Interviewer: The target is a YqgF/RNase H-like domain-containing protein from Bacteriovoracales.

Target sequence: MLDFINYPNFQKFKNKNMLAIDFGAKVIGLAAFCPGREPFPIGRGRIVNTGMDKFLEELALIVEDDFIEVIIFGVPYLVDGGETEKTREMRNKFNRVKEKFPDIEVIEQDETLTTSAAKERMLNSAQYNFQVDLKKIDEVAAIIILEDFIRKT

Starting minibinder: QVSVELLARKLKAKVEKRFGKGDERAQRRLALANQVLDYAVKSARPGEPAEKAIDRAVAYFSARAPEEFLRFLEGLRKQFLIVELEELER

The two are predicted to dock like this:
Amino acid sequence: MLDFINYPNFQKFKNKNMLAIDFGAKVIGLAAFCPGREPFPIGRGRIVNTGMDKFLEELALIVEDDFIEVIIFGVPYLVDGGETEKTREMRNKFNRVKEKFPDIEVIEQDETLTTSAAKERMLNSAQYNFQVDLKKIDEVAAIIILEDFIRKT
Amino acid sequence: QVSVELLARKLKAKVEKRFGKGDERAQRRLALANQVLDYAVKSARPGEPAEKAIDRAVAYFSARAPEEFLRFLEGLRKQFLIVELEELER
């Protein structure tokens, strides 16, 4: 909590329900956070990726039930900030989410090295028995995306 | 402290704005939210923290609602507490 309070994005989104999305090829990881109401982001489950239309249907149910006001969508860039075909593909999906939810603020977040960070976090955490749990890694990656967004200066 | 009636009125307006033009699923959630908030107002006790009133209302409906509404009811409880915090910060 205190580590986040001085960041502009913490204050800007205080009391707003946020959802972060790690859009994987087979599994989409989700994390949730309400700055000022919760101490830190937490995992919010997974969606099996069977296509964009099905994902948007499932996402809409979550947005409705969780009162989501802000979506943070992970977009992978090269380490030097450059773009690849994967970057462009993911940005197109981001735009589809933005179009689906015109009343929600949808913001892209660079997710470079997020999977490596998720594995490292799990290996160093008693919460995950100090091992990589493939059933949880997608949620942990989404948590890191959300944390990085809040800490952005 | 801030009254349960004021908080319920403000949250009713918020859920109406969010769900009022939605499909059948959204309309069912709007209707449930109004019932929960009416229950919280009706069952509120003198001197009781507003949080206890909403917790009692959400518990009552969570015990009786189909499973598909349980996440929405928890979301509604959180929204009530957010509205309370915003009023206290005025």

Designer: All structures and effects here are computed, by comparing predicted interfaces, and none is measured.

Interviewer: What does A26→S + R29→S + K78→G + Q79→M do to the binder?

Designer: It is expected to enhance affinity, and this mutant becomes the reference. In helix 2, S26 gains a hydrogen bond to target E64, while S29 gives up the salt bridge to target D65. In helix 4, G78 trades a salt bridge with target E38 for a backbone hydrogen bond to target R37, and M79 rests against target F67 as glutamine did. Methionine plausibly suits that aromatic ring better, but no single swap can take the credit.

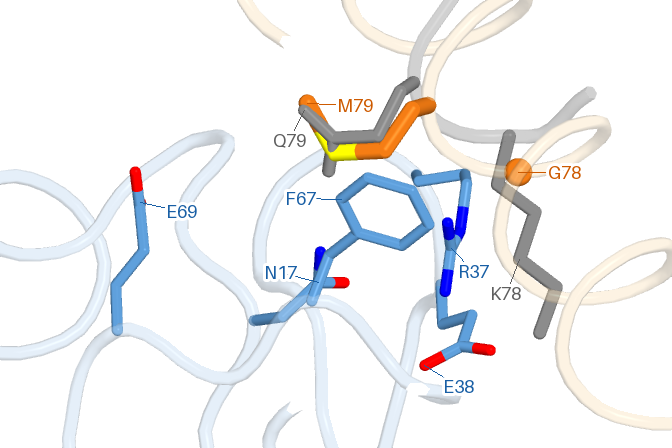
Q79→M and K78→G near target R37, E38 and F67, with old side chains in gray, new ones in orange and target residues in blue. The close-ups each come from a single predicted structure, whose polar contacts are dashed; only those that persist from model to model count as bonds in the text.

Interviewer: How about R18→V + F72→K + I82→L + E89→Y?

Designer: Predicted affinity is far lower, with no reliable binding mode. In the reference, R18 in helix 1 hydrogen-bonds to the backbone of target V63 and I68, which valine's side chain cannot do. R18 and F72 both lie against target F67, I82 contacts target N15, C34 and R37, and E89 pairs with target K14. Any of these swaps could be responsible.

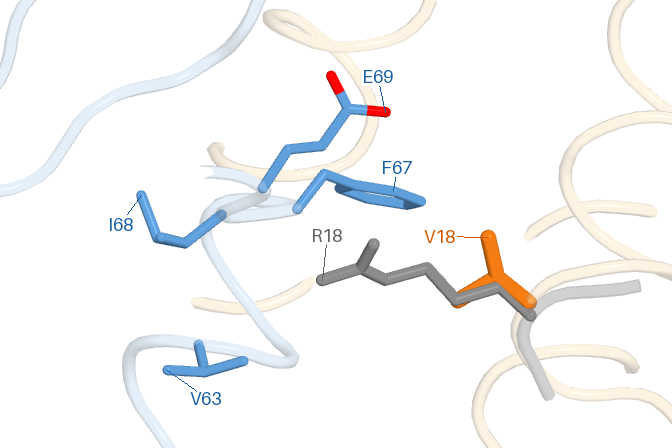
R18→V on the reference pose, beside target V63, F67 and I68.

Interviewer: And R25→H alone?

Designer: That is expected to reduce affinity sharply, and the complex becomes uncertain. R25 in helix 2 forms a salt bridge with target D65. Histidine is shorter and mostly uncharged, so it probably cannot maintain that pairing.

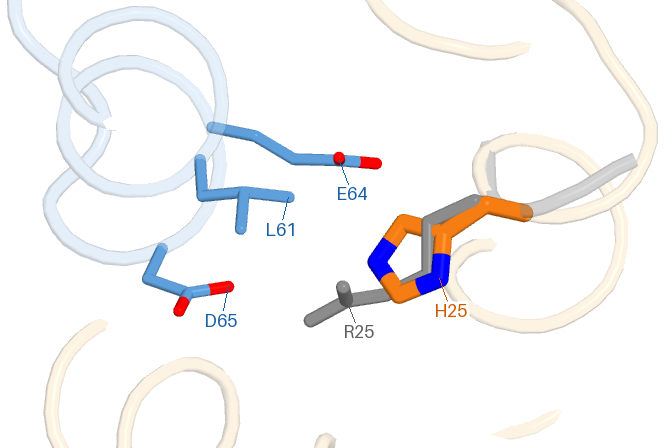
R25→H on the reference pose, near target L61, E64 and D65.

Interviewer: What comes of S26→Q + G75→S + L76→F + L85→P?

Designer: Much lower predicted affinity, and no dependable placement. These swaps alter the serine bonded to target E64, a glycine close to target D65 and F67, and the leucines against target F67 and R37. Proline may also distort helix 4, though the effects cannot be separated.

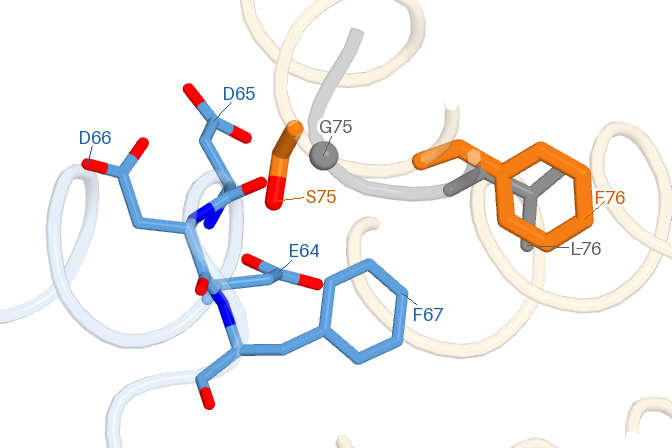
G75→S and L76→F on the reference pose, near target D65 and F67.

Interviewer: What about L76→A by itself?

Designer: Predicted affinity falls steeply, and the binder has no convincing position. L76 is among the helix 4 residues that surround target F67. Alanine keeps the helical preference but removes most of the side chain, suggesting that this nonpolar contact matters.

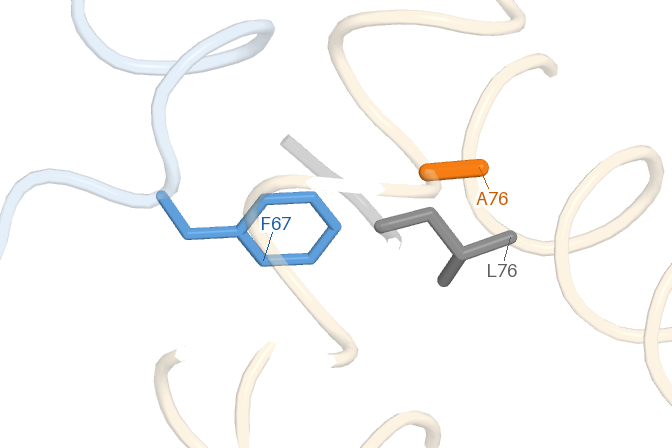
L76→A on the reference pose, beside target F67.

Interviewer: How does S29→Y fare?

Designer: It is expected to reduce affinity greatly, leaving the docking unresolved. S29 only grazes target E64, so lost contacts hardly explain this. Perhaps a broad, rigid ring fits poorly beside the target's acidic E64 and D65.

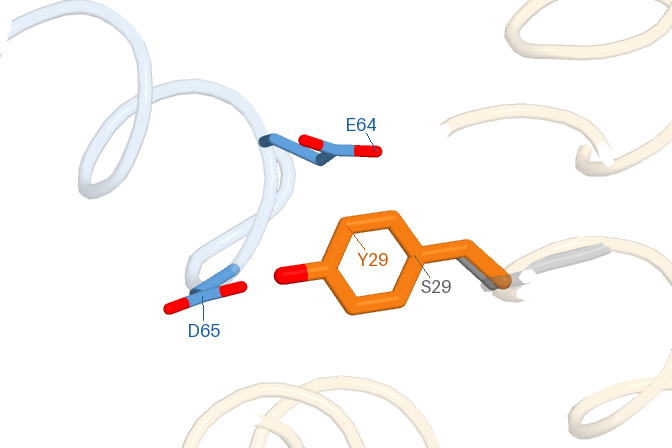
S29→Y on the reference pose, near target E64 and D65.

Interviewer: Take R25→M + R71→K + G78→P + E86→D.

Designer: Predicted affinity is much lower, without a trustworthy complex. Methionine cannot replace the R25 salt bridge to target D65, and proline lacks the backbone NH that glycine can offer for hydrogen bonding near target R37. Lysine keeps the charge of R71, which pairs with target D66, while E86 only skims target N15. The cause is not isolated.

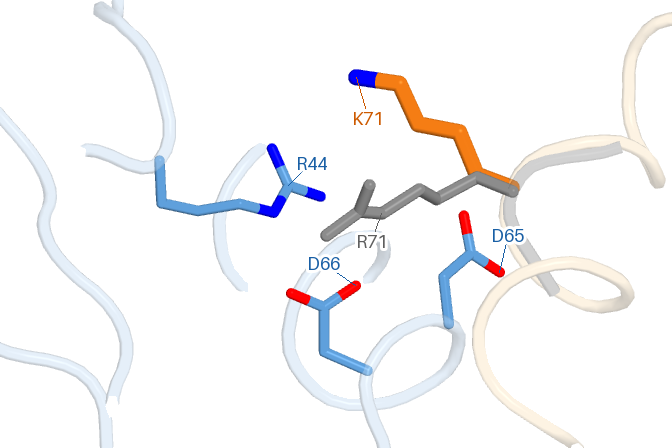
R71→K on the reference pose, near target R44, D65 and D66.

Interviewer: And F19→L + S29→D + R71→I + G78→D?

Designer: The combination is expected to reduce affinity severely, and no clear arrangement emerges. F19 in helix 1 lies against target E64 and F67. D29 would bring negative charge near target E64, and D78 near target E38. Isoleucine removes R71's like-charge encounter with target R44, but also its salt bridge to target D66. Charge mismatch is a plausible contributor.

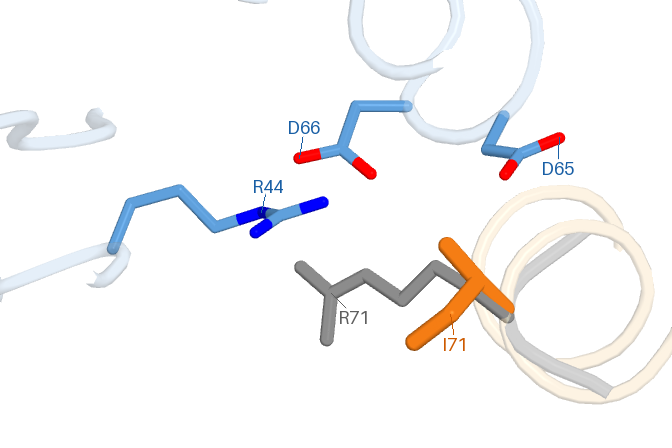
R71→I on the reference pose, near target R44, D65 and D66.

Interviewer: What happens with R25→Y?

Designer: Predicted affinity drops a long way, and the binding mode is in doubt. Tyrosine has length and a hydroxyl, but no positive charge for target D65. Together with the histidine result, this suggests the position needs a long, charged side chain.

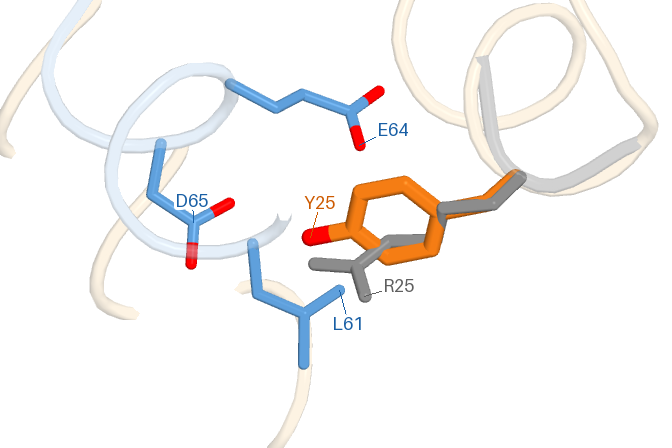
R25→Y on the reference pose, near target L61, E64 and D65.

Interviewer: What about M79→N?

Designer: It is expected to reduce affinity substantially, with no settled placement. M79 lies against target F67, as glutamine does in the starting design. Asparagine is shorter than either and less suited to a helix, so it may fail to reach and cover the ring.

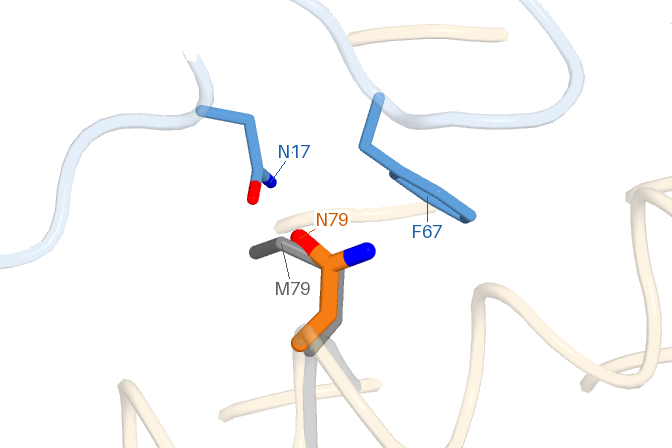
M79→N on the reference pose, near target N17 and F67.

Interviewer: How does F19→L + E89→D compare?

Designer: Predicted affinity is higher, so both swaps enter the reference. L19 keeps its contact with target E64 but loses that with F67. D89, near the end of helix 4, only brushes target K14 where glutamate formed a salt bridge. These contacts don't explain the gain. It does suggest that F19→L was not the main problem in its earlier combination.

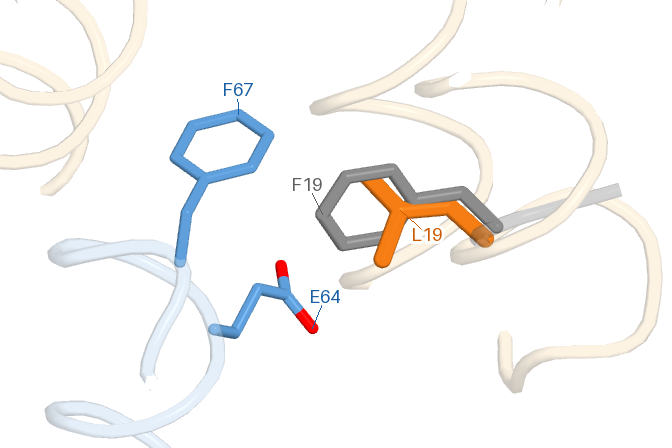
F19→L beside target E64 and F67.

Interviewer: What does R18→T + S29→K + R71→K + G75→I give?

Designer: A far lower predicted affinity, and an undetermined binding mode. Threonine is probably too short for R18's hydrogen bonds to the target backbone, and isoleucine may crowd target D65 and F67. S29, which in this reference hydrogen-bonds to target E64, also changes, as does R71 beside target R44, so the blame cannot be assigned.

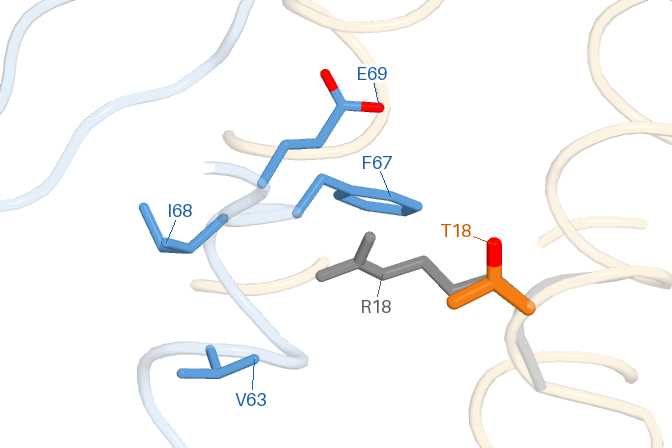
R18→T on the reference pose, beside target V63, F67 and I68.

Interviewer: And L19→V + R71→L + L76→F + L85→Y?

Designer: That is expected to reduce affinity heavily, with no credible complex. Valine shortens the side chain touching target E64, and leucine removes a positive charge near target D65. Rings replace the leucines against target F67 and R37 and might not fit. L76→F has now featured in two such losses, but never alone.

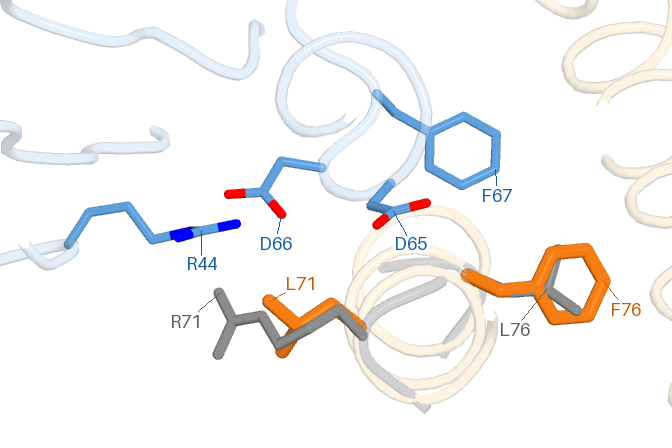
R71→L and L76→F on the reference pose, near target R44, D65 and F67.

Interviewer: What about R18→W + M79→Q?

Designer: Predicted affinity is much lower, and the binder is modelled in a different pose. W18 now sits among target F4, F10, F33, F40, P41 and E147. Q79 touches target F40 and hydrogen-bonds to target E147 and the P41 backbone. Both positions have left target F67, and the new contacts apparently don't compensate. Since the starting design accommodates Q79, tryptophan is the likelier cause.

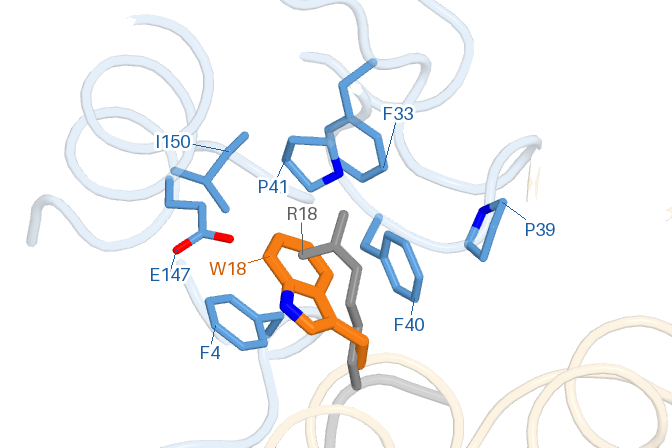
R18→W near target F4, F33, F40 and E147, with the old binder laid onto the new pose.

Interviewer: How does R28→K do?

Designer: Predicted affinity is essentially unchanged, and the reference keeps R28. Neither side chain makes a lasting target contact from this spot in helix 2, and the charge is preserved, which probably explains the indifference.

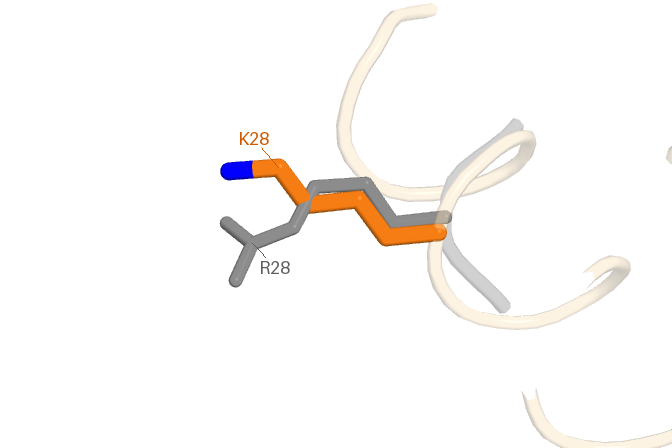
R28→K, with no target residue close enough to be drawn.

Interviewer: And S26→A + M79→A?

Designer: The pair is expected to reduce affinity sharply, and the placement becomes unreliable. A26 cannot make serine's hydrogen bond to target E64, and A79 offers little to cover target F67. The starting design also has A26, which casts some suspicion on position 79, but neither swap is tested alone.

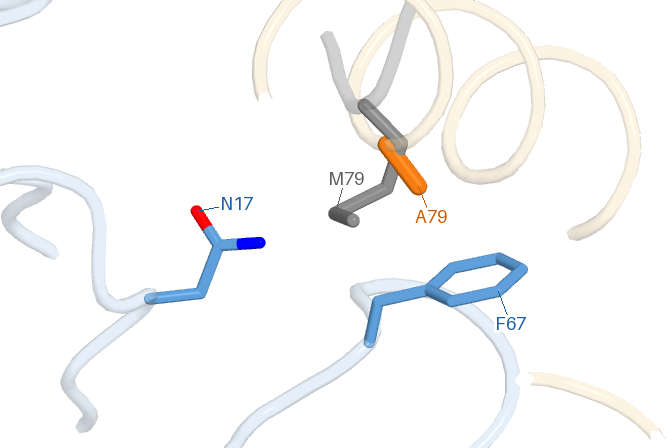
M79→A near target N17 and F67.

Interviewer: What does S29→R do?

Designer: It is expected to enhance affinity, making this the new reference. Restoring the original arginine exchanges a hydrogen bond to target E64 for a salt bridge with target D65. Elsewhere, binder L81 gains contact with target R37, and D89 forms a salt bridge with target K14. A flexible, positive side chain seems to suit this acidic patch better than serine or tyrosine, so the first mutant may have improved despite losing R29.

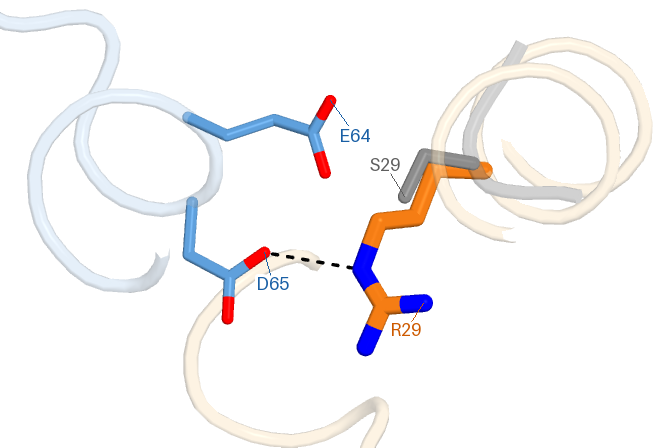
S29→R beside target E64 and D65.

Interviewer: How about G75→L?

Designer: Predicted affinity is far lower, with no well-defined complex. G75 makes only glancing contact with target D65 and F67, but its lack of a side chain probably lets helix 4 approach closely. The serine and isoleucine combinations fit that reading, though only leucine is tested alone.

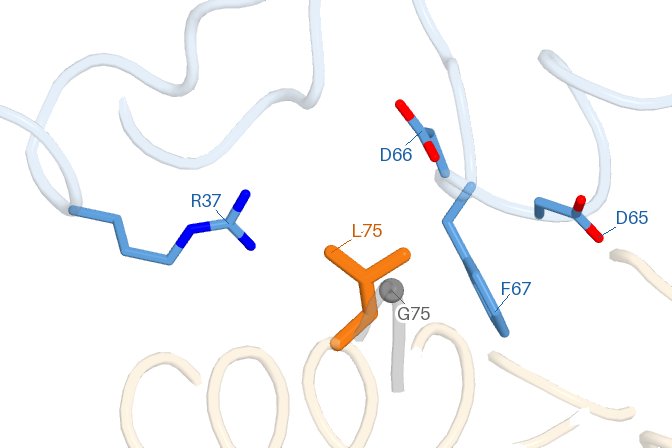
G75→L on the reference pose, near target D65, D66 and F67.

Interviewer: Which design comes out best overall?

Designer: The reference with R29 restored. It differs from the start by F19→L + A26→S + K78→G + Q79→M + E89→D, with much higher predicted affinity and a confidently modelled interface.

Final sequence: QVSVELLARKLKAKVEKRLGKGDERSQRRLALANQVLDYAVKSARPGEPAEKAIDRAVAYFSARAPEEFLRFLEGLRGMFLIVELEELDR

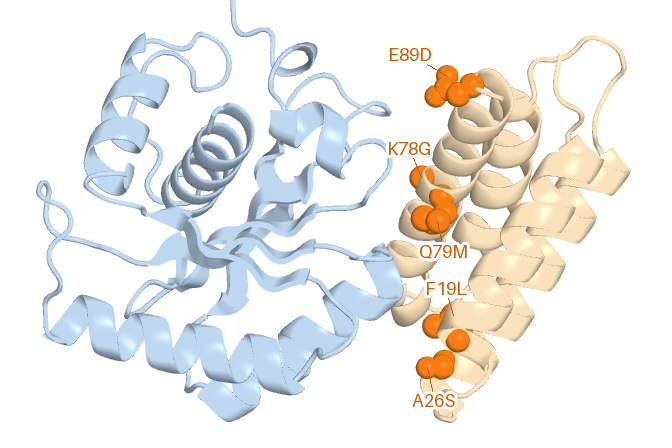
The final complex, with the target in pale blue, the binder in pale orange and side chains that differ from the start as orange spheres.

Interviewer: What does this target want from a binder?

Designer: The predictions favor a close, largely nonpolar enclosure for target F67, made by binder V15, R18, F72, L76 and M79. Single swaps support leucine at 76, a long side chain at 79 and glycine at 75. R18 also hydrogen-bonds to the backbone of target V63 and I68, though it only ever changes alongside other positions.

For the target's acidic E64 and D65, they favor arginines at binder positions 25 and 29, with S26 supplying a hydrogen bond. Further along helix 4, the G78 backbone, L81 and L85 meet target R37, I82 contacts target N15 and C34, and D89 pairs with target K14. Those individual contributions are less certain.

The predictions argue against rings at binder positions 25 and 29, short side chains at 76 and 79, and bulk at 75. Prolines in helix 4 and acids facing the acidic patch also look risky, although that evidence comes only from combined swaps.